The surface this binder covered on Thymocyte nuclear protein 1 ran from a helix bearing tyrosine, alanine and asparagine side chains, across a polar loop, to a proline with glutamates nearby. The binder was a 68-residue minibinder, with two helices and their connecting loop laid against that patch. All structures and binding outcomes here were computed, and none was checked by experiment.

Target sequence: MNRKRPRSPAGVQYWLMKSEPNKFSIDDLKKCTRSPWDGVRNYAARNNMKLMKVGDCVLFYHSNAKPSGVVGLASVVKTAYPDHTALDPKSEYYDARASKKNPWEMVDVQFEEKFASIVSLEELKKEKKLQAMQLFSQSRLSVQPVEKSEYDHVVSLGRKK

Starting binder: QEATEADFEEFYAFNRQLLINNARRAGLSYEEYGISEEEAREQAREEFERSKEDYLANRDEYKASAAQ

Folding the sequences together gives this model.
């Protein structure tokens, strides 16, 4: 039998995850320490969450805010599992199409760090090292992979705040 | 403007390239990403039905994003 050998990442993976701060902010995550990341309804973003492993590093991005930007760090603490909010008609994330087969999943994240101030989208755009990030080319992608070098650079920017 | 099956096939091609780019940036081959052709088309169909007016109005943006 010819078993296909997966090419796993050589270690920790790095992600950027978008949240509207009026719905769930870095401060909310800090207060509860650990939270499900529910409500993702885009297949590309859901597919990215299915790749996550415990210990993966997350740039917490505030979207649809003034300003938008990276506000801190989180880590993945539970791998993808069914997102029950898709089945709850009272949820703003309800998806009537999910009643037969729920395709939506969520992960749990843990608070790691809040920067003294936001690394704004405008600041991020000025960084030559970050120009390839999907943050700039994929406005509709709320969960996206980042390169280790990109993650490290954003962290360095945030820690200089 | 009405969406056609040719429009869907173009959308699917761009969406599939996005999956390839996502796998690469996550340090995986497309095979390791683990989505079958059947699953990828099914996901693309559902996304297309949700976003087809936006796609038809912004086709060049989708193409440019896929080229990344």
């Amino acid at each position: 039998m010819n078993r296909k050998r997966p090419r796993s990442p050589a270690g920790v993976q790095y992600w950027l995850m978008k949240s509207e701060p009026n719905k769930f902010s870095i401060d909310d995550l800090k207060k509860c320490t650990r939270s499900p990341w529910d409500g993702v309804r885009n297949y590309a973003a859901r597919n990215n969450m299915k790749l996550m492993k415990v210990g993966d590093c997350v740039l917490f991005y505030h979207s649809n805010a003034k300003p938008s930007g990276v506000v801190g760090l989180a880590s993945v603490v539970k791998t993808a599992y069914p997102d029950h909010t898709a089945l709850d008609p009272k949820s703003e994330y309800y998806d009537a199409r999910a009643s037969k087969k729920n395709p939506w999943e969520m992960v749990d994240v843990q608070f790691e760090e809040k920067f003294a101030s936001i690394v704004s989208l405008e600041e991020l755009k000025k960084e030559k090292k970050l120009q390839a990030m999907q943050l700039f080319s994929q406005s509709r992608l709320s969960v996206q992979p980042v390169e280790k070098s990109e993650y490290d650079h954003v962290v360095s920017l945030g820690r200089k705040k | 403007q009405e969406a056609t099956e040719a429009d869907f096939e173009e959308f699917y091609a761009f969406n599939r390239q996005l999956l390839i780019n996502n796998a690469r940036r996550a340090g995986l081959s497309y095979e390791e990403y683990g989505i079958s052709e059947e699953e990828a088309r099914e996901q693309a169909r559902e996304e297309f039905e949700r976003s087809k007016e936006d796609y038809l109005a912004n086709r060049d943006e989708y193409k440019a994003s896929a080229a990344q």

Each step mutated the running best, which at first was the starting binder.

## Step 1: E46A

Introducing E46A into the binder sharply lowered its predicted affinity. The glutamate, on helix 2, had rested against target Y43 and hydrogen-bonded to it. With alanine, the binder could not be placed reliably on the target. A methyl group offers neither the reach nor the hydrogen-bond acceptor, which probably left the tyrosine poorly held.

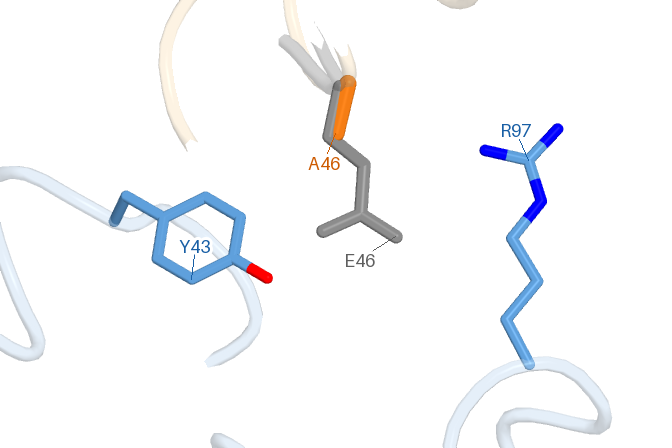
E46A near target Y43 and R97, with the old side chain in gray, the new one in orange and target residues in blue. Only one of the repeated predictions is pictured each time, with dashes for its possible hydrogen bonds; a bond that most other predictions lack is treated as absent in the text.

## Step 2: R25H

As a result of R25H, predicted affinity dropped. From helix 1, the arginine had lain against target Q134 and P145, hydrogen-bonded to the P145 backbone and formed a salt bridge with E150. Histidine still touched P145 and found a hydrogen bond to target E147, but it is shorter and mostly neutral, which likely cost the salt bridge. Binder N22, L28 and Y33 also lost contacts with target N48 or L51.

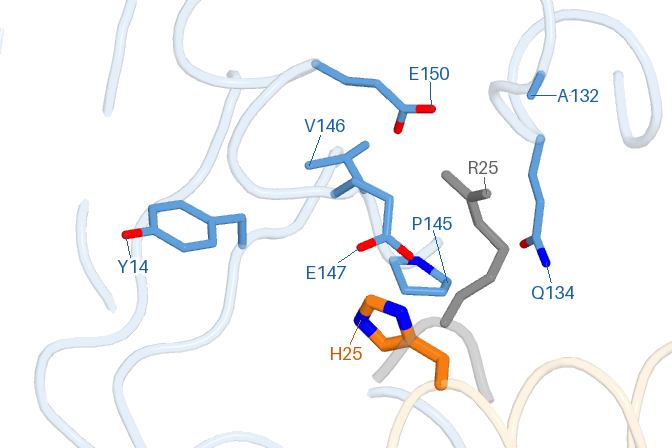
R25H among target Q134, P145, E147 and E150.

## Step 3: G27A and Y33W

This step tested G27A with Y33W, and the result was a far looser predicted binder than the running best. In the binder's loop, G27 had made no steady contact, while Y33 had covered target N47 and L51 and hydrogen-bonded to N48. No dependable binding mode emerged for the variant. Tryptophan is bulkier and lacks the hydroxyl, and alanine may strain a turn suited to glycine, so either could have been responsible.

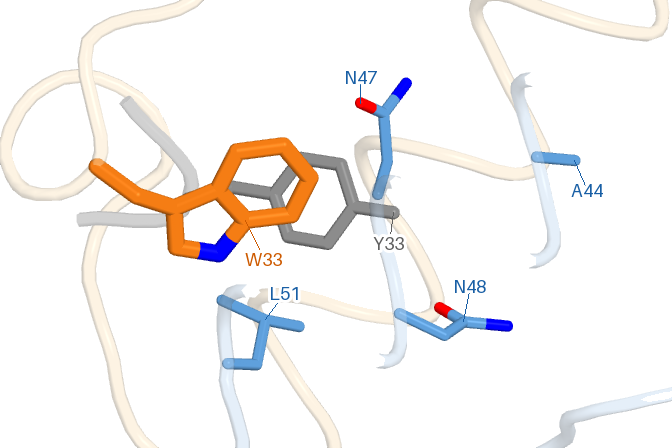
Y33W beside target A44, N47, N48 and L51.

## Step 4: S65R

Putting S65R near the end of helix 2 reduced the modelled affinity. Arginine kept the main-chain hydrogen bond to target Q138, but lost the serine's bond to the S137 backbone and brought a positive charge close to target R140. Repulsion plausibly contributed. Binder L18 and N22 also slipped off target Q138 and N48, respectively.

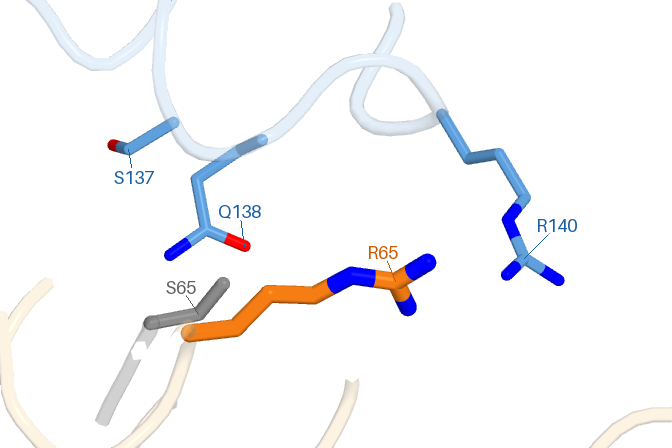
S65R next to target S137, Q138 and R140.

## Step 5: Y12L

With Y12L, predicted affinity was gained, and the variant became the running best. Neither tyrosine nor leucine made steady contact with the target from this helix 1 position, so the contacts did not explain the gain. Leucine favors helices and may have suited the binder's own fold better, but that is a guess.

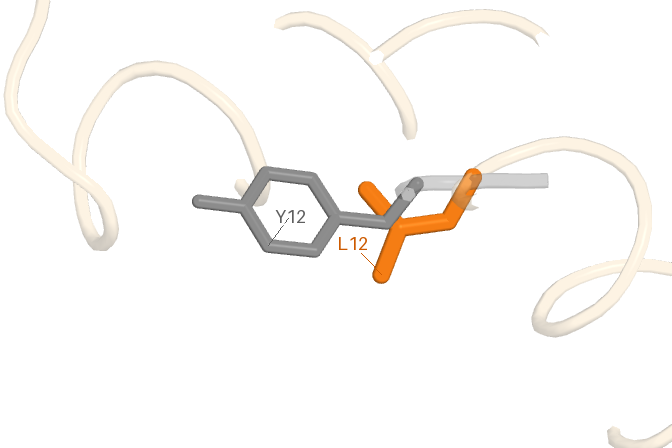
Y12L on the binder, with no target residue close enough to be drawn.

## Step 6: E47G

The mutation under test was E47G, and the variant was predicted to bind far more loosely than the running best. This helix 2 glutamate had leaned on target N42 and hydrogen-bonded to both N42 and the Y43 backbone. The glycine variant gave no trustworthy complex. Removing the side chain presumably removed a polar anchor, and glycine may also have weakened the helix.

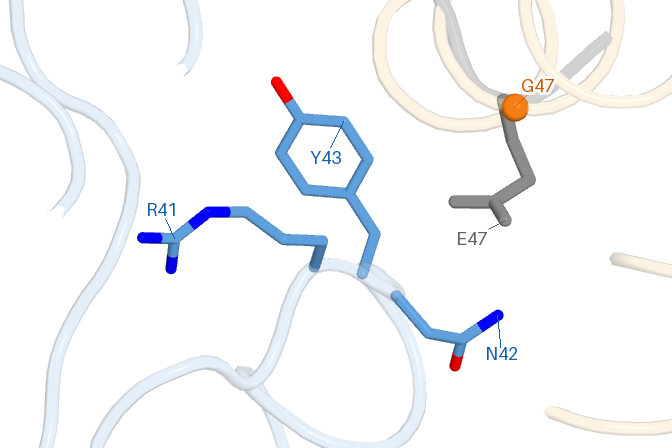
E47G near target R41, N42 and Y43.

## Step 7: R50Q and S65E

Introducing R50Q and S65E into helix 2 lowered the predicted affinity. Locally, both looked reasonable: binder Q50 settled against target R97 where a like charge had been, and binder E65 touched target Q138 and formed a salt bridge with R140. However, the serine's hydrogen bonds to target S137 and Q138 disappeared, as did the contacts of binder L18, R25 and E47 with target A44, A132 and, by hydrogen bond, N42. Those losses apparently outweighed the better charge pairing, though neither mutation could be singled out.

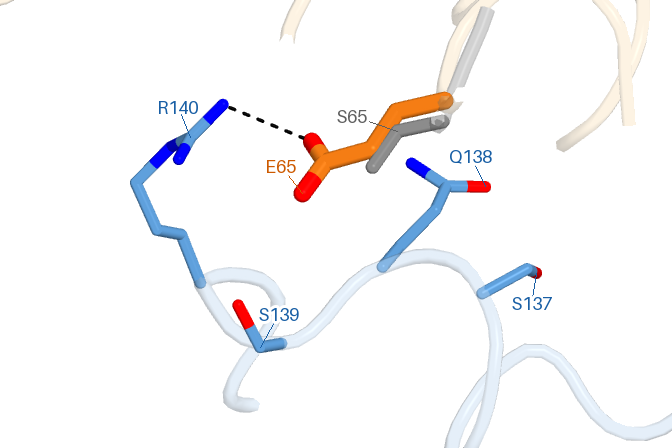
S65E alongside target S137, Q138, S139 and R140.

## Step 8: R25L

As a result of R25L, a great deal of predicted affinity was lost. In the running best, the arginine hydrogen-bonded to the backbones of target A132 and P145, lay against Q134 and P145, and paired with E147 and E150. Leucine retained only the proline contact, and binder L28 came away from target P9 and L51. A purely hydrophobic side chain seemed a poor match for a site lined with carbonyls and carboxylates.

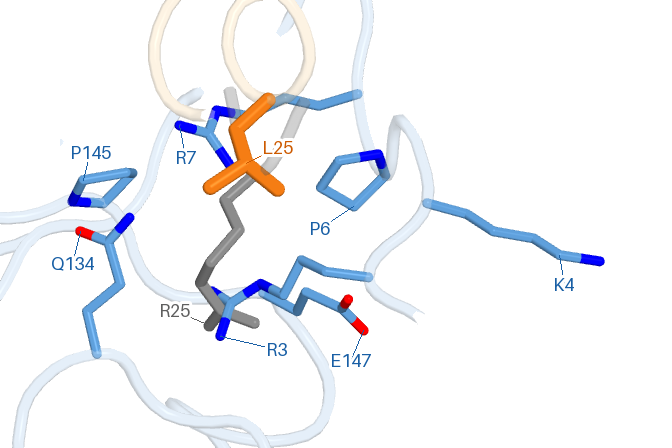
R25L with target R7, Q134, P145 and E147 among the surrounding residues.

## Step 9: L18W

Next came L18W, which gave a much looser binder than the running best in the prediction. The leucine on helix 1 had fitted against target A44 and Q138, whereas the tryptophan variant had no well-defined position on the target. Packing against an alanine brings two chains close together, and there was probably too little room for an indole ring.

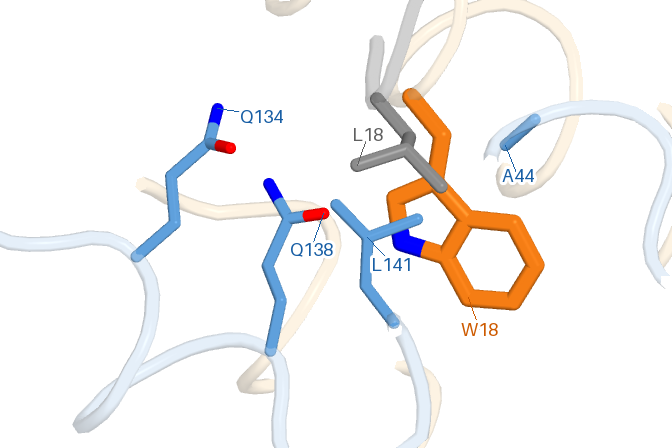
L18W facing target A44, Q134, Q138 and L141.

## Step 10: Q43L

Bringing Q43L into helix 2 cut the computed affinity severely. The binder's glutamine had lain along target Y43 and hydrogen-bonded to target N47. With leucine, the docking became uncertain. Leucine is similar in size but branched and unable to hydrogen-bond through its side chain, which suggested that the amide mattered here.

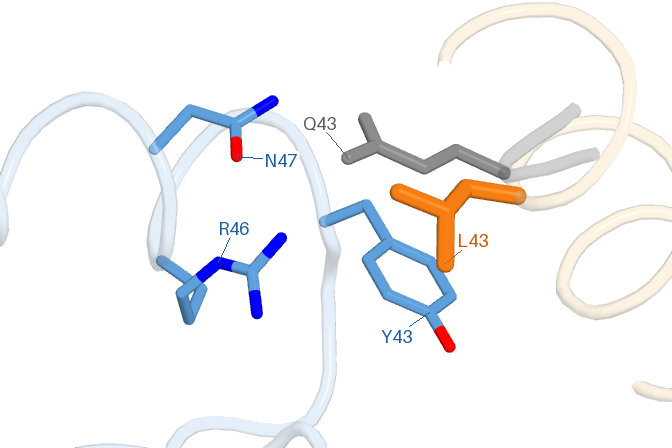
Q43L beside target Y43, R46 and N47.

## Step 11: N22M and D54E

With N22M and D54E together, predicted affinity fell steeply. Binder N22 on helix 1 had touched target N48 and hydrogen-bonded to Q134, while binder D54 on helix 2 had formed a salt bridge with target R140. The variant's placement was too doubtful to read contacts from. Methionine gives up the amide, and glutamate keeps the charge but carries it farther out; either might have spoiled the fit.

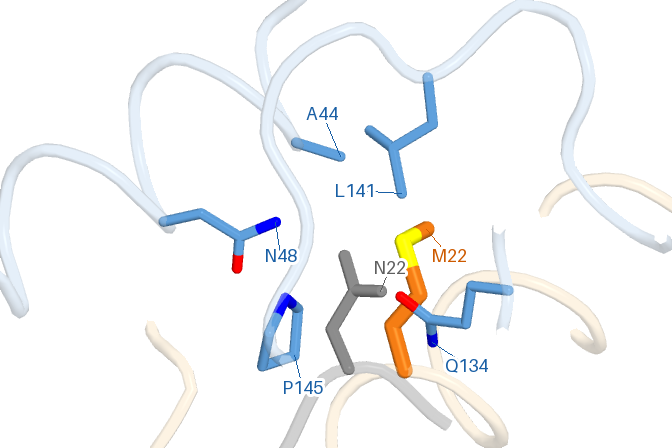
N22M among target A44, N48, Q134, L141 and P145.

## Step 12: E47V and E49A

The pair evaluated here was E47V and E49A, both on helix 2, and the outcome was a far weaker predicted binder than the running best. It docked differently, with V47 against target T33 in place of the glutamate's bonds to target N42 and Y43. Binder E49 had only grazed target R97, and alanine made no steady contact. Given step 6, losing E47 was the likelier cause, although this pair did not isolate it.

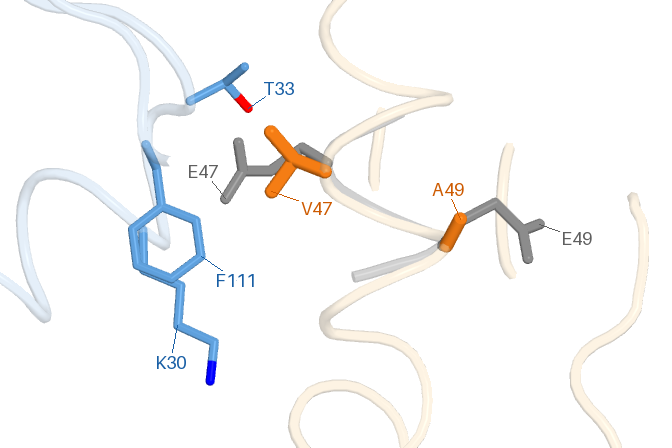
E47V and E49A, shown with target K30, T33 and F111.

## Step 13: E49M and N58L

Introducing E49M and N58L weakened the predicted binding. The original helix 2 residues had only brushed target R97 and R140, respectively, and neither replacement held a steady contact. Binder D54 gained packing against R140, but binder E61 lost its salt bridge to that arginine, Y62 lost its packing there, and S65 lost its backbone bond to target Q138. The cost may therefore have been indirect, and could have come from either mutation.

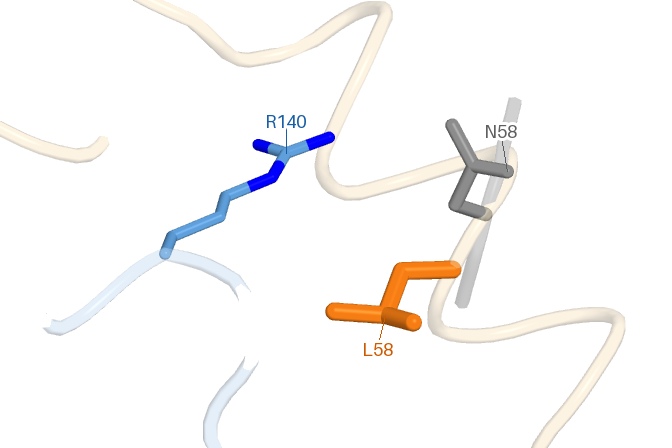
N58L near target R140.

## Step 14: Y33I

Following Y33I, modelled affinity declined. The loop tyrosine had spanned target N47 and L51 and hydrogen-bonded to N48, while isoleucine scarcely reached target K50 and L51. The binder shifted, making new contacts through its L19 and N22, but pulling its L18 off target A44 and Q138 and breaking the bond from its R25 to target A132. Tyrosine's reach and hydroxyl probably helped keep the binder in register.

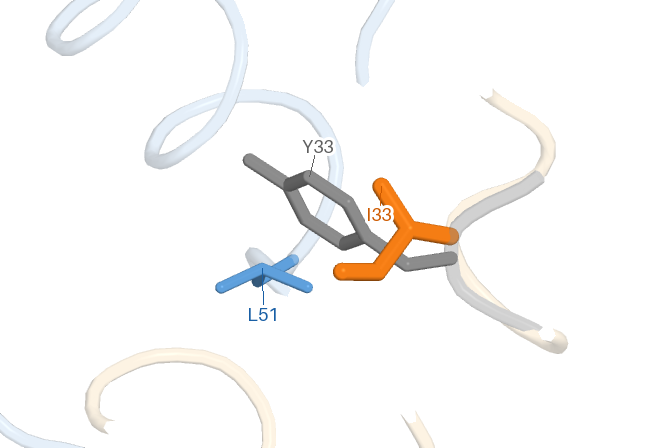
Y33I next to target L51.

## Step 15: R25H

R25H was evaluated again, now alongside Y12L, and the variant was predicted to bind far more loosely than the running best. Histidine sat against target P145 and E147 and hydrogen-bonded to the latter, but the arginine's salt bridges and backbone bonds were gone. Binder L28 also left target P9. The penalty exceeded that of step 2, perhaps because the arginine had more interactions to lose in this background.

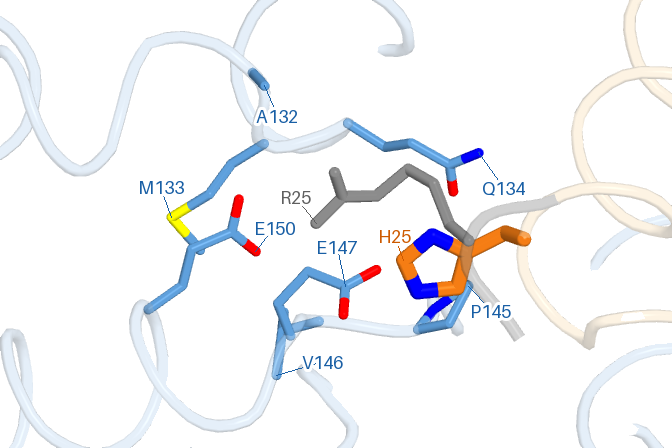
R25H surrounded by target A132, Q134, P145, E147 and E150.

## Step 16: A13E and L28V

Introducing A13E and L28V raised the predicted affinity, and both joined Y12L in the running best. Position 13 on helix 1 had no steady target contact before or after. In the loop, leucine had packed against target P9 and L51, whereas valine only skimmed target Q13 and L51. These contacts did not account for the gain, and neither mutation could be credited alone.

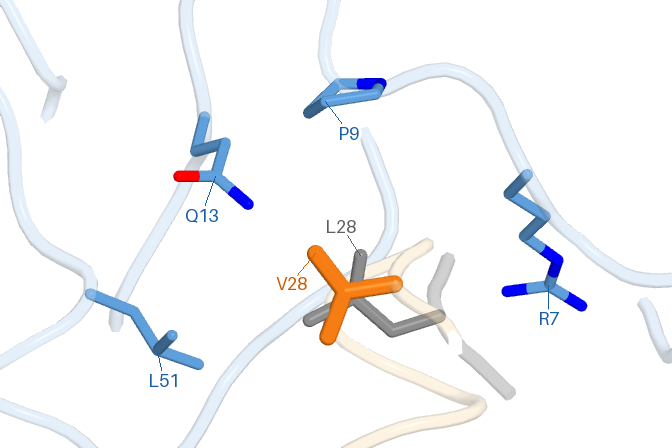
L28V near target R7, P9, Q13 and L51.

## Step 17: R25F

As a result of R25F, much of the expected affinity was lost. The ring lay across target P145, V146 and E147, and the residue's backbone hydrogen-bonded to target S8, but the E150 salt bridge and the bonds to the A132 and P145 backbones vanished. The binder moved, gaining packing through its N22 and A26 while its Y33 lost the bond to target N48. As with histidine and leucine, packing apparently could not replace arginine's charge and hydrogen bonds.

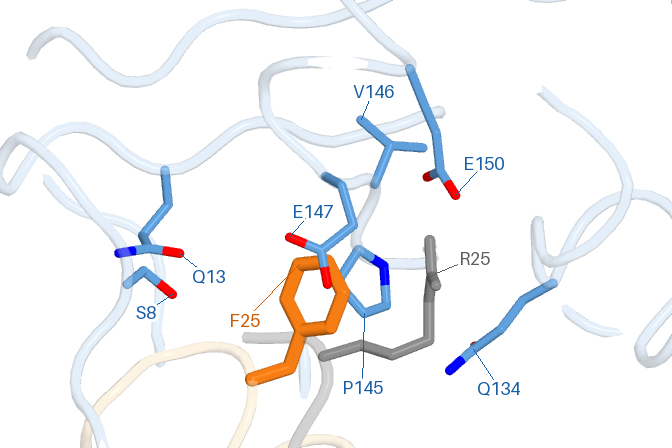
R25F with target S8, P145, V146, E147 and E150.

## Step 18: N15F

This step evaluated N15F, and the result was a tighter predicted binder than the running best, which it replaced. The asparagine on helix 1 had made no steady contact, but phenylalanine reached target Y43 and packed against it. Covering more of that aromatic side chain likely supplied the gain, which came even though binder S65 lost its hydrogen bond to the target S137 backbone.

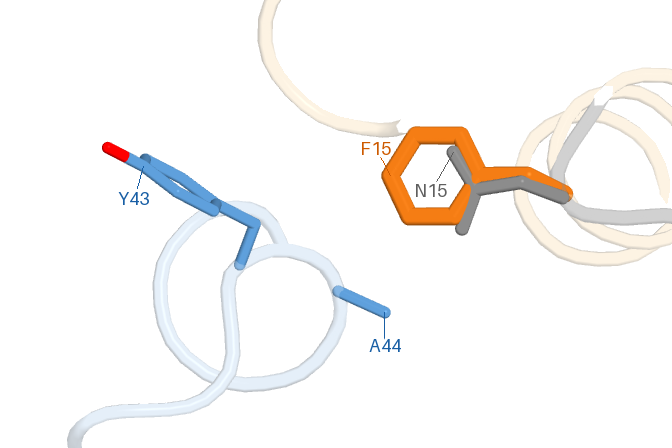
N15F beside target Y43 and A44.

## Step 19: A26L

Introducing A26L into helix 1 left predicted affinity about the same, so it was not carried forward. Leucine preserved the alanine's backbone hydrogen bond to target Q13 and its contact with P145, and also reached target W15. Binder N22 gained a hydrogen bond to target N48. There seemed to be room for a larger side chain, but little reward for filling it.

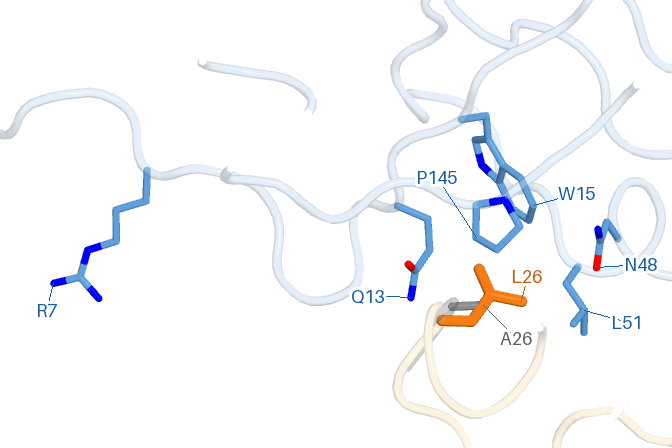
A26L among target Q13, W15, N48, L51 and P145.

## The overall best and the target's preferences

The overall best was the design from step 18, carrying Y12L, A13E, N15F and L28V. It was predicted to bind far better than the starting binder, through a confidently modelled interface.

Final binder: QEATEADFEEFLEFFRQLLINNARRAGVSYEEYGISEEEAREQAREEFERSKEDYLANRDEYKASAAQ

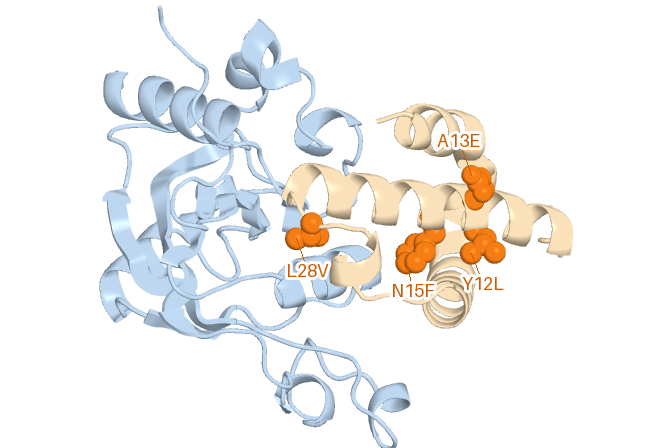
The whole final complex, with the target in pale blue, the binder in pale orange and side chains that differ from the start as orange spheres.

The predictions favored arginine at binder position 25, where it could reach the target's P145 backbone and E150; every replacement tried there fared worse. Around target N42, Y43 and N47, they favored the hydrogen-bonding side chains of binder Q43, E46 and E47, with an aromatic ring at position 15 against the tyrosine. They also preferred leucine to tryptophan at binder position 18, opposite target A44, and tyrosine at 33, bonded to target N48.

Keeping binder N22, acidic D54 and E61 beside target R140, and a small serine at 65 was consistent with the better models, though much of that evidence came from paired mutations. Y12L and the A13E and L28V pair helped for reasons the contacts did not reveal, and position 26 accepted alanine or leucine. What the predictions argued against was trading polar anchors for hydrophobic or tiny side chains, adding bulk at position 18, and placing positive charge next to target R140.